# Antibody variants against a KTSC domain-containing protein

The target is a KTSC domain-containing protein from Burkholderiaceae.

Target sequence: MSKITEAEFSDAAKNNAIKHASVVRTDKGYLFVVELSWKEGLHTLYTFRNEPRTWASLDRMMNYFEKHDLNVSVITLQWKPKS

Starting antibody Fv, numbered sequentially along each chain: VH: EVQLVESGGGLVQPGGSLRLSCAASGFTFSDEDMNWVRQAPGKGLEWVGEIRNKYIDYTTHYAESVKGRFTISRDDSKNSLYLQMNSLKTEDTAVYYCARLIHTAVGGGFEPKSRLPWGQGTTVTVSS VL: DIVMTQTPLSLSVTPGQPASISCKSSQSLLLYKGHYYLNWVLQKPGQSPQRLIYELSKRDSGVPDRFSGSGSGTDFTLKISRVEAEDVGVYYCMQRLNSYTFGQGTKLEIK

Backbone model:
Amino acid sequence: MSKITEAEFSDAAKNNAIKHASVVRTDKGYLFVVELSWKEGLHTLYTFRNEPRTWASLDRMMNYFEKHDLNVSVITLQWKPKS
Amino acid sequence: EVQLVESGGGLVQPGGSLRLSCAASGFTFSDEDMNWVRQAPGKGLEWVGEIRNKYIDYTTHYAESVKGRFTISRDDSKNSLYLQMNSLKTEDTAVYYCARLIHTAVGGGFEPKSRLPWGQGTTVTVSS
Amino acid sequence: DIVMTQTPLSLSVTPGQPASISCKSSQSLLLYKGHYYLNWVLQKPGQSPQRLIYELSKRDSGVPDRFSGSGSGTDFTLKISRVEAEDVGVYYCMQRLNSYTFGQGTKLEIK
Repeated sequence: MSKITEAEFSDAAKNNAIKHASVVRTDKGYLFVVELSWKEGLHTLYTFRNEPRTWASLDRMMNYFEKHDLNVSVITLQWKPKS
Repeated sequence: EVQLVESGGGLVQPGGSLRLSCAASGFTFSDEDMNWVRQAPGKGLEWVGEIRNKYIDYTTHYAESVKGRFTISRDDSKNSLYLQMNSLKTEDTAVYYCARLIHTAVGGGFEPKSRLPWGQGTTVTVSS
Repeated sequence: DIVMTQTPLSLSVTPGQPASISCKSSQSLLLYKGHYYLNWVLQKPGQSPQRLIYELSKRDSGVPDRFSGSGSGTDFTLKISRVEAEDVGVYYCMQRLNSYTFGQGTKLEIK
């Protein structure tokens, strides 16, 4: 899985260069995965510490998306039951 | 080894229906987009449609020439891709390939040493 | 749909000589930050197609460096610096800006 930094995501989102956005539930919280308009492959949002960015709350994720002007009509949620 | 094997081709009359299958192996099928591409006798390649991976919620897109007549589906538990073709026309006569056209969840530059697989094709003939 | 038009449709080349294949799109394929999502695909005789070039100019795994892709706007080119016997086949350009569309193909033969 390729990675994208917060700075890259913010710039791409403001320029409508995000083709698809997915939220993935994991044991460590929610990850954010995007498809970019100009690169093949899916990209996971990473922190400046080179770790996947996680959220514990979907509400906080939605606030983050609005802060960065994410303009997609659909955001998918990959929900996996806990074992 | 990565492999795609199409089946289900045959002779059918105009207005008929046919279902193609593609068996995949050697990669994580659910992580990848899948495509149908066809080639009429003596002609070039024509994209038929796609079905996206699980991260893109399995959405489908079709070429205008087949929209409303063809349906792509997949069964990730069986590593299988399908093409249901209805209201067939003589211009649908072609070799049908299942293919990966891009690297998706394993990343574009992540697998620079592996080529994207296409099957060997299965032949559909639509004639009276 | 975006129409992709290739020229020439047929090309006959002496081994060791360069070859150039043109691909023109019906609308700009320009993307974010000057990128282009344009691919080149080769179908060798009796074989299934294989991707050669992706994202305008990037070579897929195992593709020799004598193959290069370039272009901008609506005009794109695949160049082979020195054609070899194994390069025979039909070359297609392909766009991914909106769905996928192939060009008509360019048949490369050896003189």

Every structure and outcome here is a computer prediction, not a laboratory measurement.

## What do Y to L at position 32 and H to Y at position 35 do in VL?

Predicted affinity falls sharply. In the starting design, both CDR-L1 residues rest against target W38, and VL Y32 also hydrogen-bonds to target D11 and lies against target A12, N15 and A17. The variant cannot be placed reliably on the target, so its contacts are unknown. The start remains the working design.

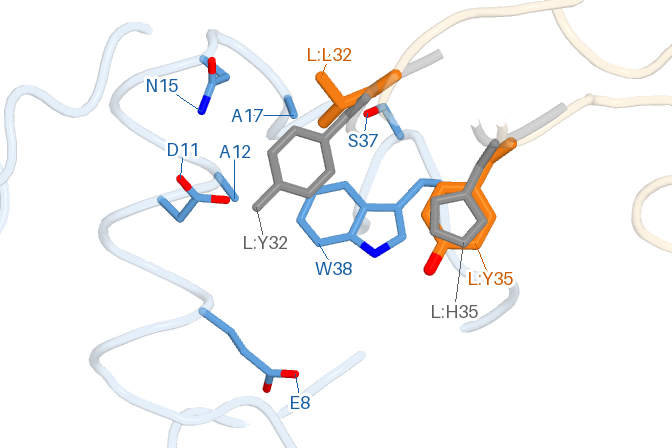
VL Y to L at position 32 and H to Y at position 35 near target D11 and W38, with old side chains gray, new ones orange and target residues blue. These views use one predicted model apiece and draw its polar contacts as dashes; the text counts only contacts that most of the models share.

## What about VH G to Q at position 108, with VL L to F at position 31 and Y to F at position 37?

This variant underperforms in silico. VL F37 lacks the hydroxyl of tyrosine, gives up its hydrogen bond to target E40, and moves from target K39 and E40 to S37 and W38. VL Y54 also loses target E40, so a looser hold on this loop is a plausible cause. VL position 31 shifts from target W38 to S37, while VH Q108 finds no lasting partner.

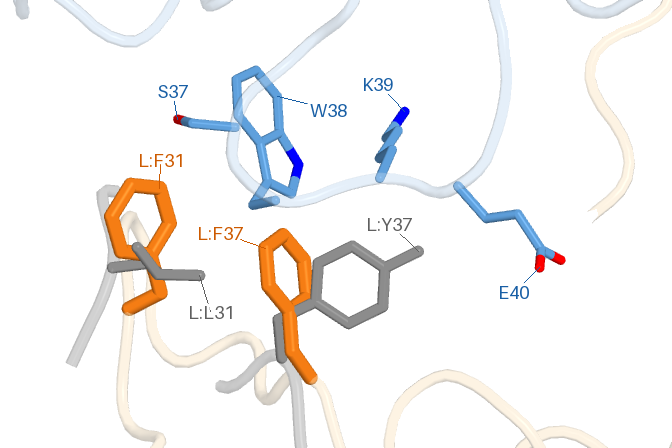
VL Y to F at position 37 and L to F at position 31, beside target S37 through E40.

## How do VH I to E at position 56 and H to L at position 103 fare with VL H to K at position 35?

They underperform by a wide margin in silico. The original residues touch target H20, E40 and W38, respectively, so separate patches change at once. No dependable binding arrangement emerges to show which mutation matters most.

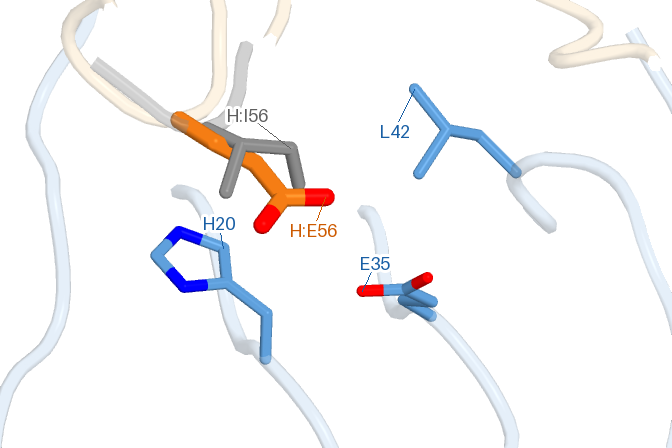
VH I to E at position 56, overlaid on the earlier design's pose near target H20, E35 and L42.

## What does T to M at position 104 do in VH?

Predicted affinity rises substantially, and this becomes the working design. In CDR-H3, threonine offers only a backbone hydrogen bond to target L42. Methionine keeps that bond and adds packing against target E35, G41 and L42. Its longer, flexible side chain probably covers surface that threonine cannot reach, outweighing the lost contact between VH I102 and target E40.

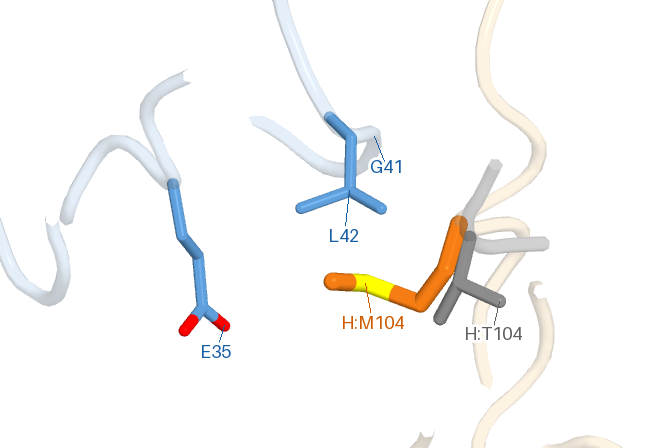
VH T to M at position 104, with target E35, G41 and L42.

## What follows from VH Y to T at position 55 and VL L to Q at position 31?

The pair outperforms the working design in silico and is carried forward. In CDR-H2, VH T55 keeps the backbone hydrogen bond to target S22 and the contact with target L42, but releases target H20, V24 and Q78. Its neighbor VH I56 now reaches target L42 too. VL Q31 touches target S37 as well as W38. The smaller threonine may let its loop settle more snugly, though neither mutation is tested alone.

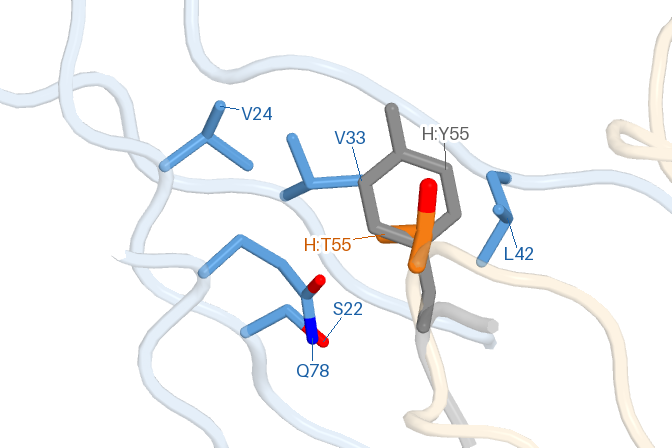
VH Y to T at position 55, among target S22, V24, V33, L42 and Q78.

## What happens with M to T at position 104 in VH?

Predicted affinity falls, so methionine stays. The restored threonine only grazes target G41 and L42 and no longer packs against target E35. With the swap now isolated in both directions, the case for a longer hydrophobic side chain here is strong.

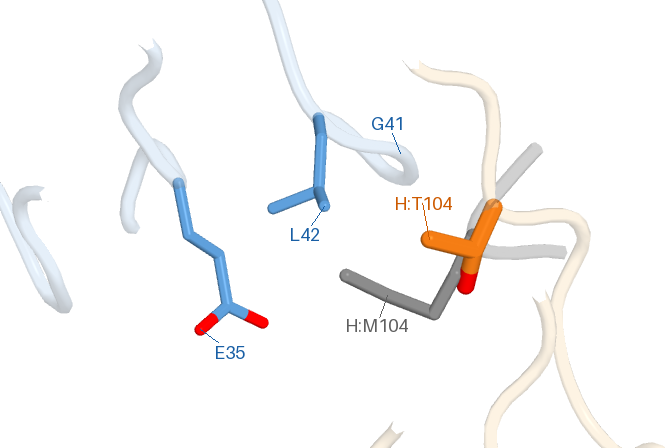
VH M to T at position 104, with target E35, G41 and L42.

## How do Y to W at position 37 and L to I at position 97 fare in VL?

The variant underperforms in silico. VL W37 spreads across target S37 through E40, but hydrogen-bonds to the target S37 backbone instead of E40. VL Q31 loses target S37 and W38, and VH H103 stops packing against target E40, suggesting that the larger ring displaces its neighbors. VL position 97, in CDR-L3, only brushes target K19 either way.

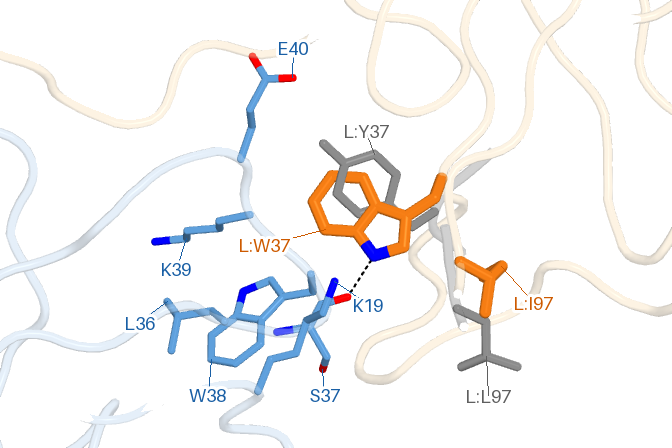
VL Y to W at position 37 and L to I at position 97, near target K19 and L36 through E40.

## What about VH M to T at position 104, with VL Y to F at position 32 and Y to S at position 37?

Together they lower predicted affinity. VH T104 retains only its backbone bond to target L42. VL F32 preserves the ring's packing but, without a hydroxyl, loses the hydrogen bond to target D11. The short VL S37 lets go of target K39 and E40. Each mutation removes something, so the cost cannot be assigned to one.

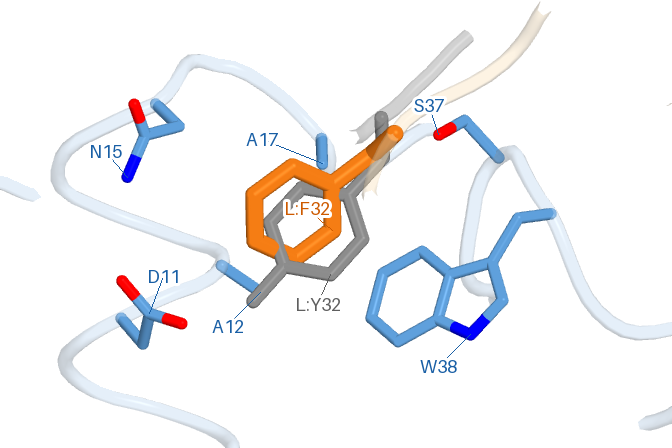
VL Y to F at position 32, with target D11, A12, N15, A17 and W38.

## What do K to I at position 54, D to G at position 57 and G to S at position 108 do in VH?

Predicted affinity rises, and all three join the working design. VH I54 packs against target Q78, replacing a backbone hydrogen bond. VH G57 only skims target T76, much as aspartate did, and VH S108 has no stable contact.

The new hydrogen bonds appear next door: VH T55 bonds to target Q78, and the backbones of VH I56 and G107 to target T76 and M1, respectively. The mutations may work by reshaping their loops, with glycine perhaps freeing CDR-H2 to follow the target strand.

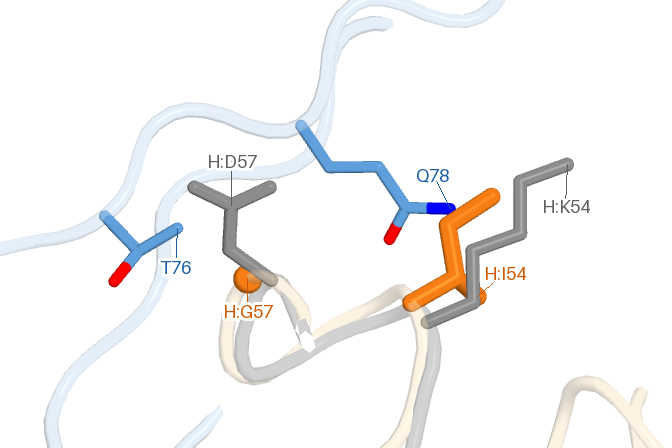
VH K to I at position 54 and D to G at position 57, beside target T76 and Q78.

## How do VH T to V at position 55 and F to A at position 110 fare with VL R to F at position 96?

Predicted affinity drops steeply. In CDR-L3, VL R96 forms a salt bridge with target E35 and a backbone hydrogen bond to target K19, and phenylalanine makes neither. VH V55 packs much like threonine but has no hydroxyl for target Q78. VH position 110 has no consistent target contact before or after. The lost polar interactions are the likeliest explanation, though an indirect effect on CDR-H3 is possible.

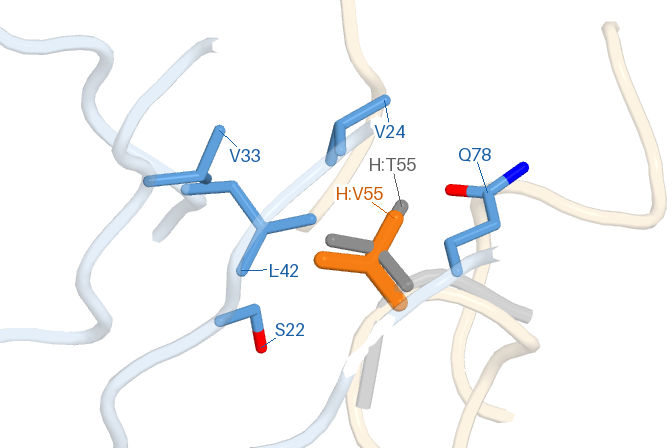
VH T to V at position 55, among target S22, V33, L42 and Q78.

## What comes of R to K at position 52, I to L at position 56 and H to S at position 103 in VH?

This combination underperforms in silico. VH K52 keeps the salt bridge to target E35. VH L56 gains packing with target E35 and L42 but loses its backbone bond to target T76. VH S103 keeps its backbone bonds without packing against target E40, and the salt bridge from VH K113 to that glutamate disappears. The added packing apparently does not cover the losses.

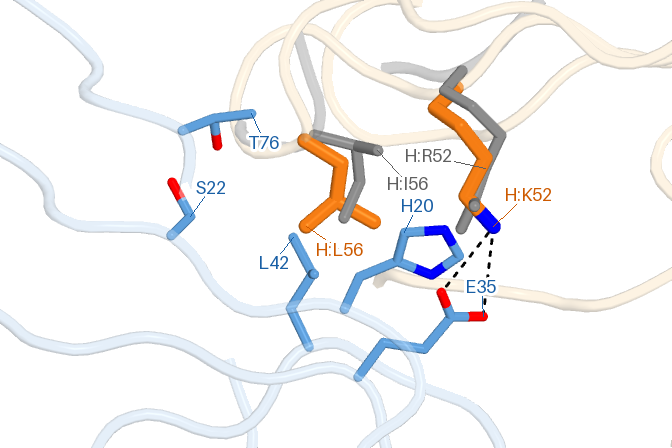
VH I to L at position 56 and R to K at position 52, near target H20, E35, L42 and T76.

## What about VH I to L at position 56 and H to A at position 103, with VL Y to S at position 37?

Predicted affinity falls. VH L56 again trades its bond to target T76 for wider packing, while the small VH A103 and VL S37 both release target E40. Salt bridges from VH K113 to target E40 and from VL R96 to target E35 also vanish, which may leave these acidic residues short of partners.

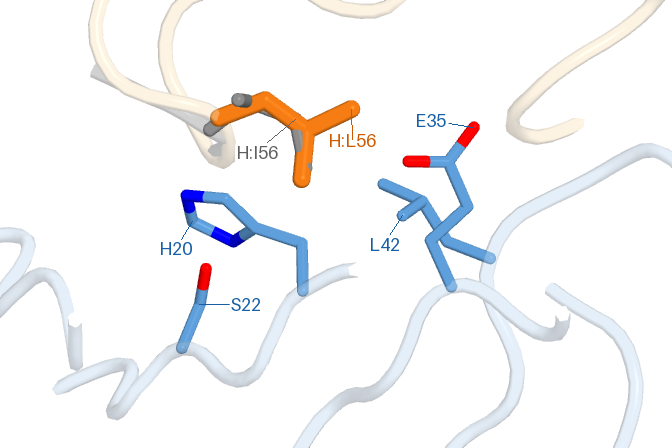
VH I to L at position 56, with target H20, S22, E35 and L42.

## What do N to S at position 53 and I to E at position 56 do in VH?

The variant underperforms heavily in silico. VH E56 still touches target H20, but loses the bond to target T76 and brings a negative charge close to target E35. VH S53 gives up only a faint contact with target L42. Target E40 also loses its bonds to VH K113 and VL Y37. Charge repulsion would fit both variants carrying VH E56, although neither isolates it.

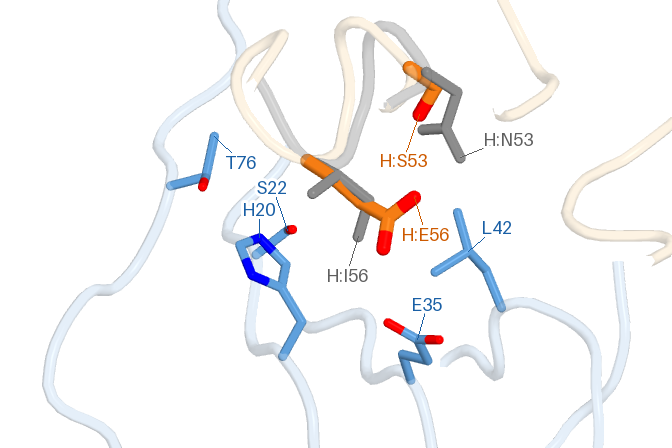
VH I to E at position 56 and N to S at position 53, near target H20, E35, L42 and T76.

## How do VH H to A at position 103 and VL Q to L at position 31 fare?

Predicted affinity holds roughly steady, and the working design is unchanged. VL L31 touches target S37 and W38 just as glutamine does. VH A103 keeps its backbone bond to target G41, though both it and VH K113 lose target E40. Unless the mutations offset each other, those E40 contacts look dispensable, making them weaker explanations for the earlier declines.

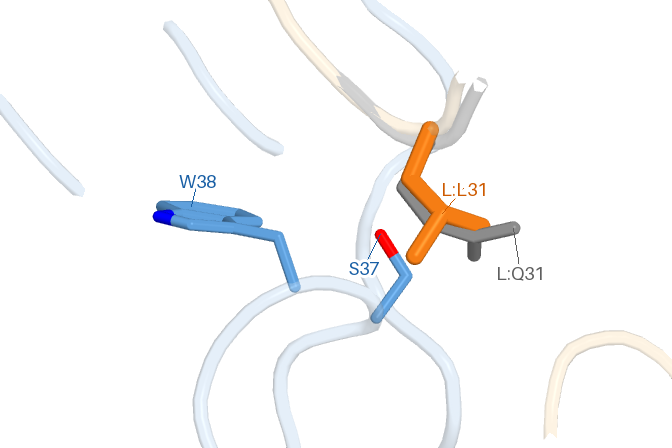
VL Q to L at position 31, beside target S37 and W38.

## What does T to Q at position 55 do in VH?

It lowers predicted affinity. Glutamine keeps the bonds to target S22 and Q78 and adds a backbone bond to target T76, but leaves target V33. Meanwhile VH I54 loses its packing with target Q78, and VH I56 and G107 lose their bonds to target T76 and M1. The longer side chain seems to fit at its neighbors' expense.

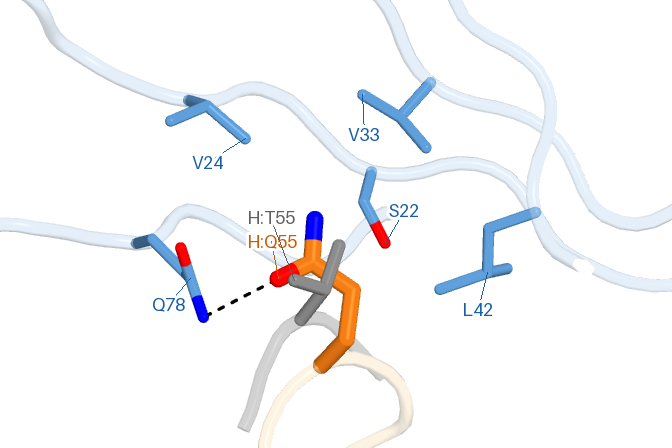
VH T to Q at position 55, among target S22, V33, L42 and Q78.

## The resulting design and what the target wants

The best design far outperforms the start in silico. Its VH carries K to I at position 54, Y to T at position 55, D to G at position 57, T to M at position 104 and G to S at position 108. Its VL carries L to Q at position 31.

Final sequence: VH: EVQLVESGGGLVQPGGSLRLSCAASGFTFSDEDMNWVRQAPGKGLEWVGEIRNITIGYTTHYAESVKGRFTISRDDSKNSLYLQMNSLKTEDTAVYYCARLIHMAVGSGFEPKSRLPWGQGTTVTVSS VL: DIVMTQTPLSLSVTPGQPASISCKSSQSLLQYKGHYYLNWVLQKPGQSPQRLIYELSKRDSGVPDRFSGSGSGTDFTLKISRVEAEDVGVYYCMQRLNSYTFGQGTKLEIK

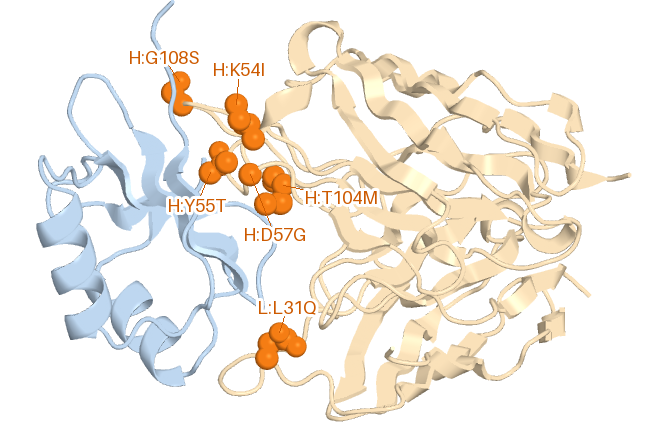
The final complex, with the target pale blue, the binder pale orange and side chains that differ from the start as orange spheres.

The predictions most clearly favor methionine over threonine at VH position 104, where a long hydrophobic side chain covers target E35, G41 and L42. At VH position 55 they favor compact, polar threonine, which packs against target V33 and L42 while bonding to target Q78. VH I54 and I56 flank it with hydrophobic packing along the target's strands.

Combined mutations give less direct support for the rest. They favor a positive charge at VL position 96, joining VH R52 at target E35, and tyrosines at VL positions 32 and 37, whose rings pack while their hydroxyls reach target D11 and E40. VH position 103 and VL position 31 appear more tolerant.

The predictions argue against glutamate at VH position 56, glutamine at VH position 55, and giving up the polar groups of VL Y32, Y37 and R96. Broader packing at one position is a poor trade in these models when it costs hydrogen bonds nearby.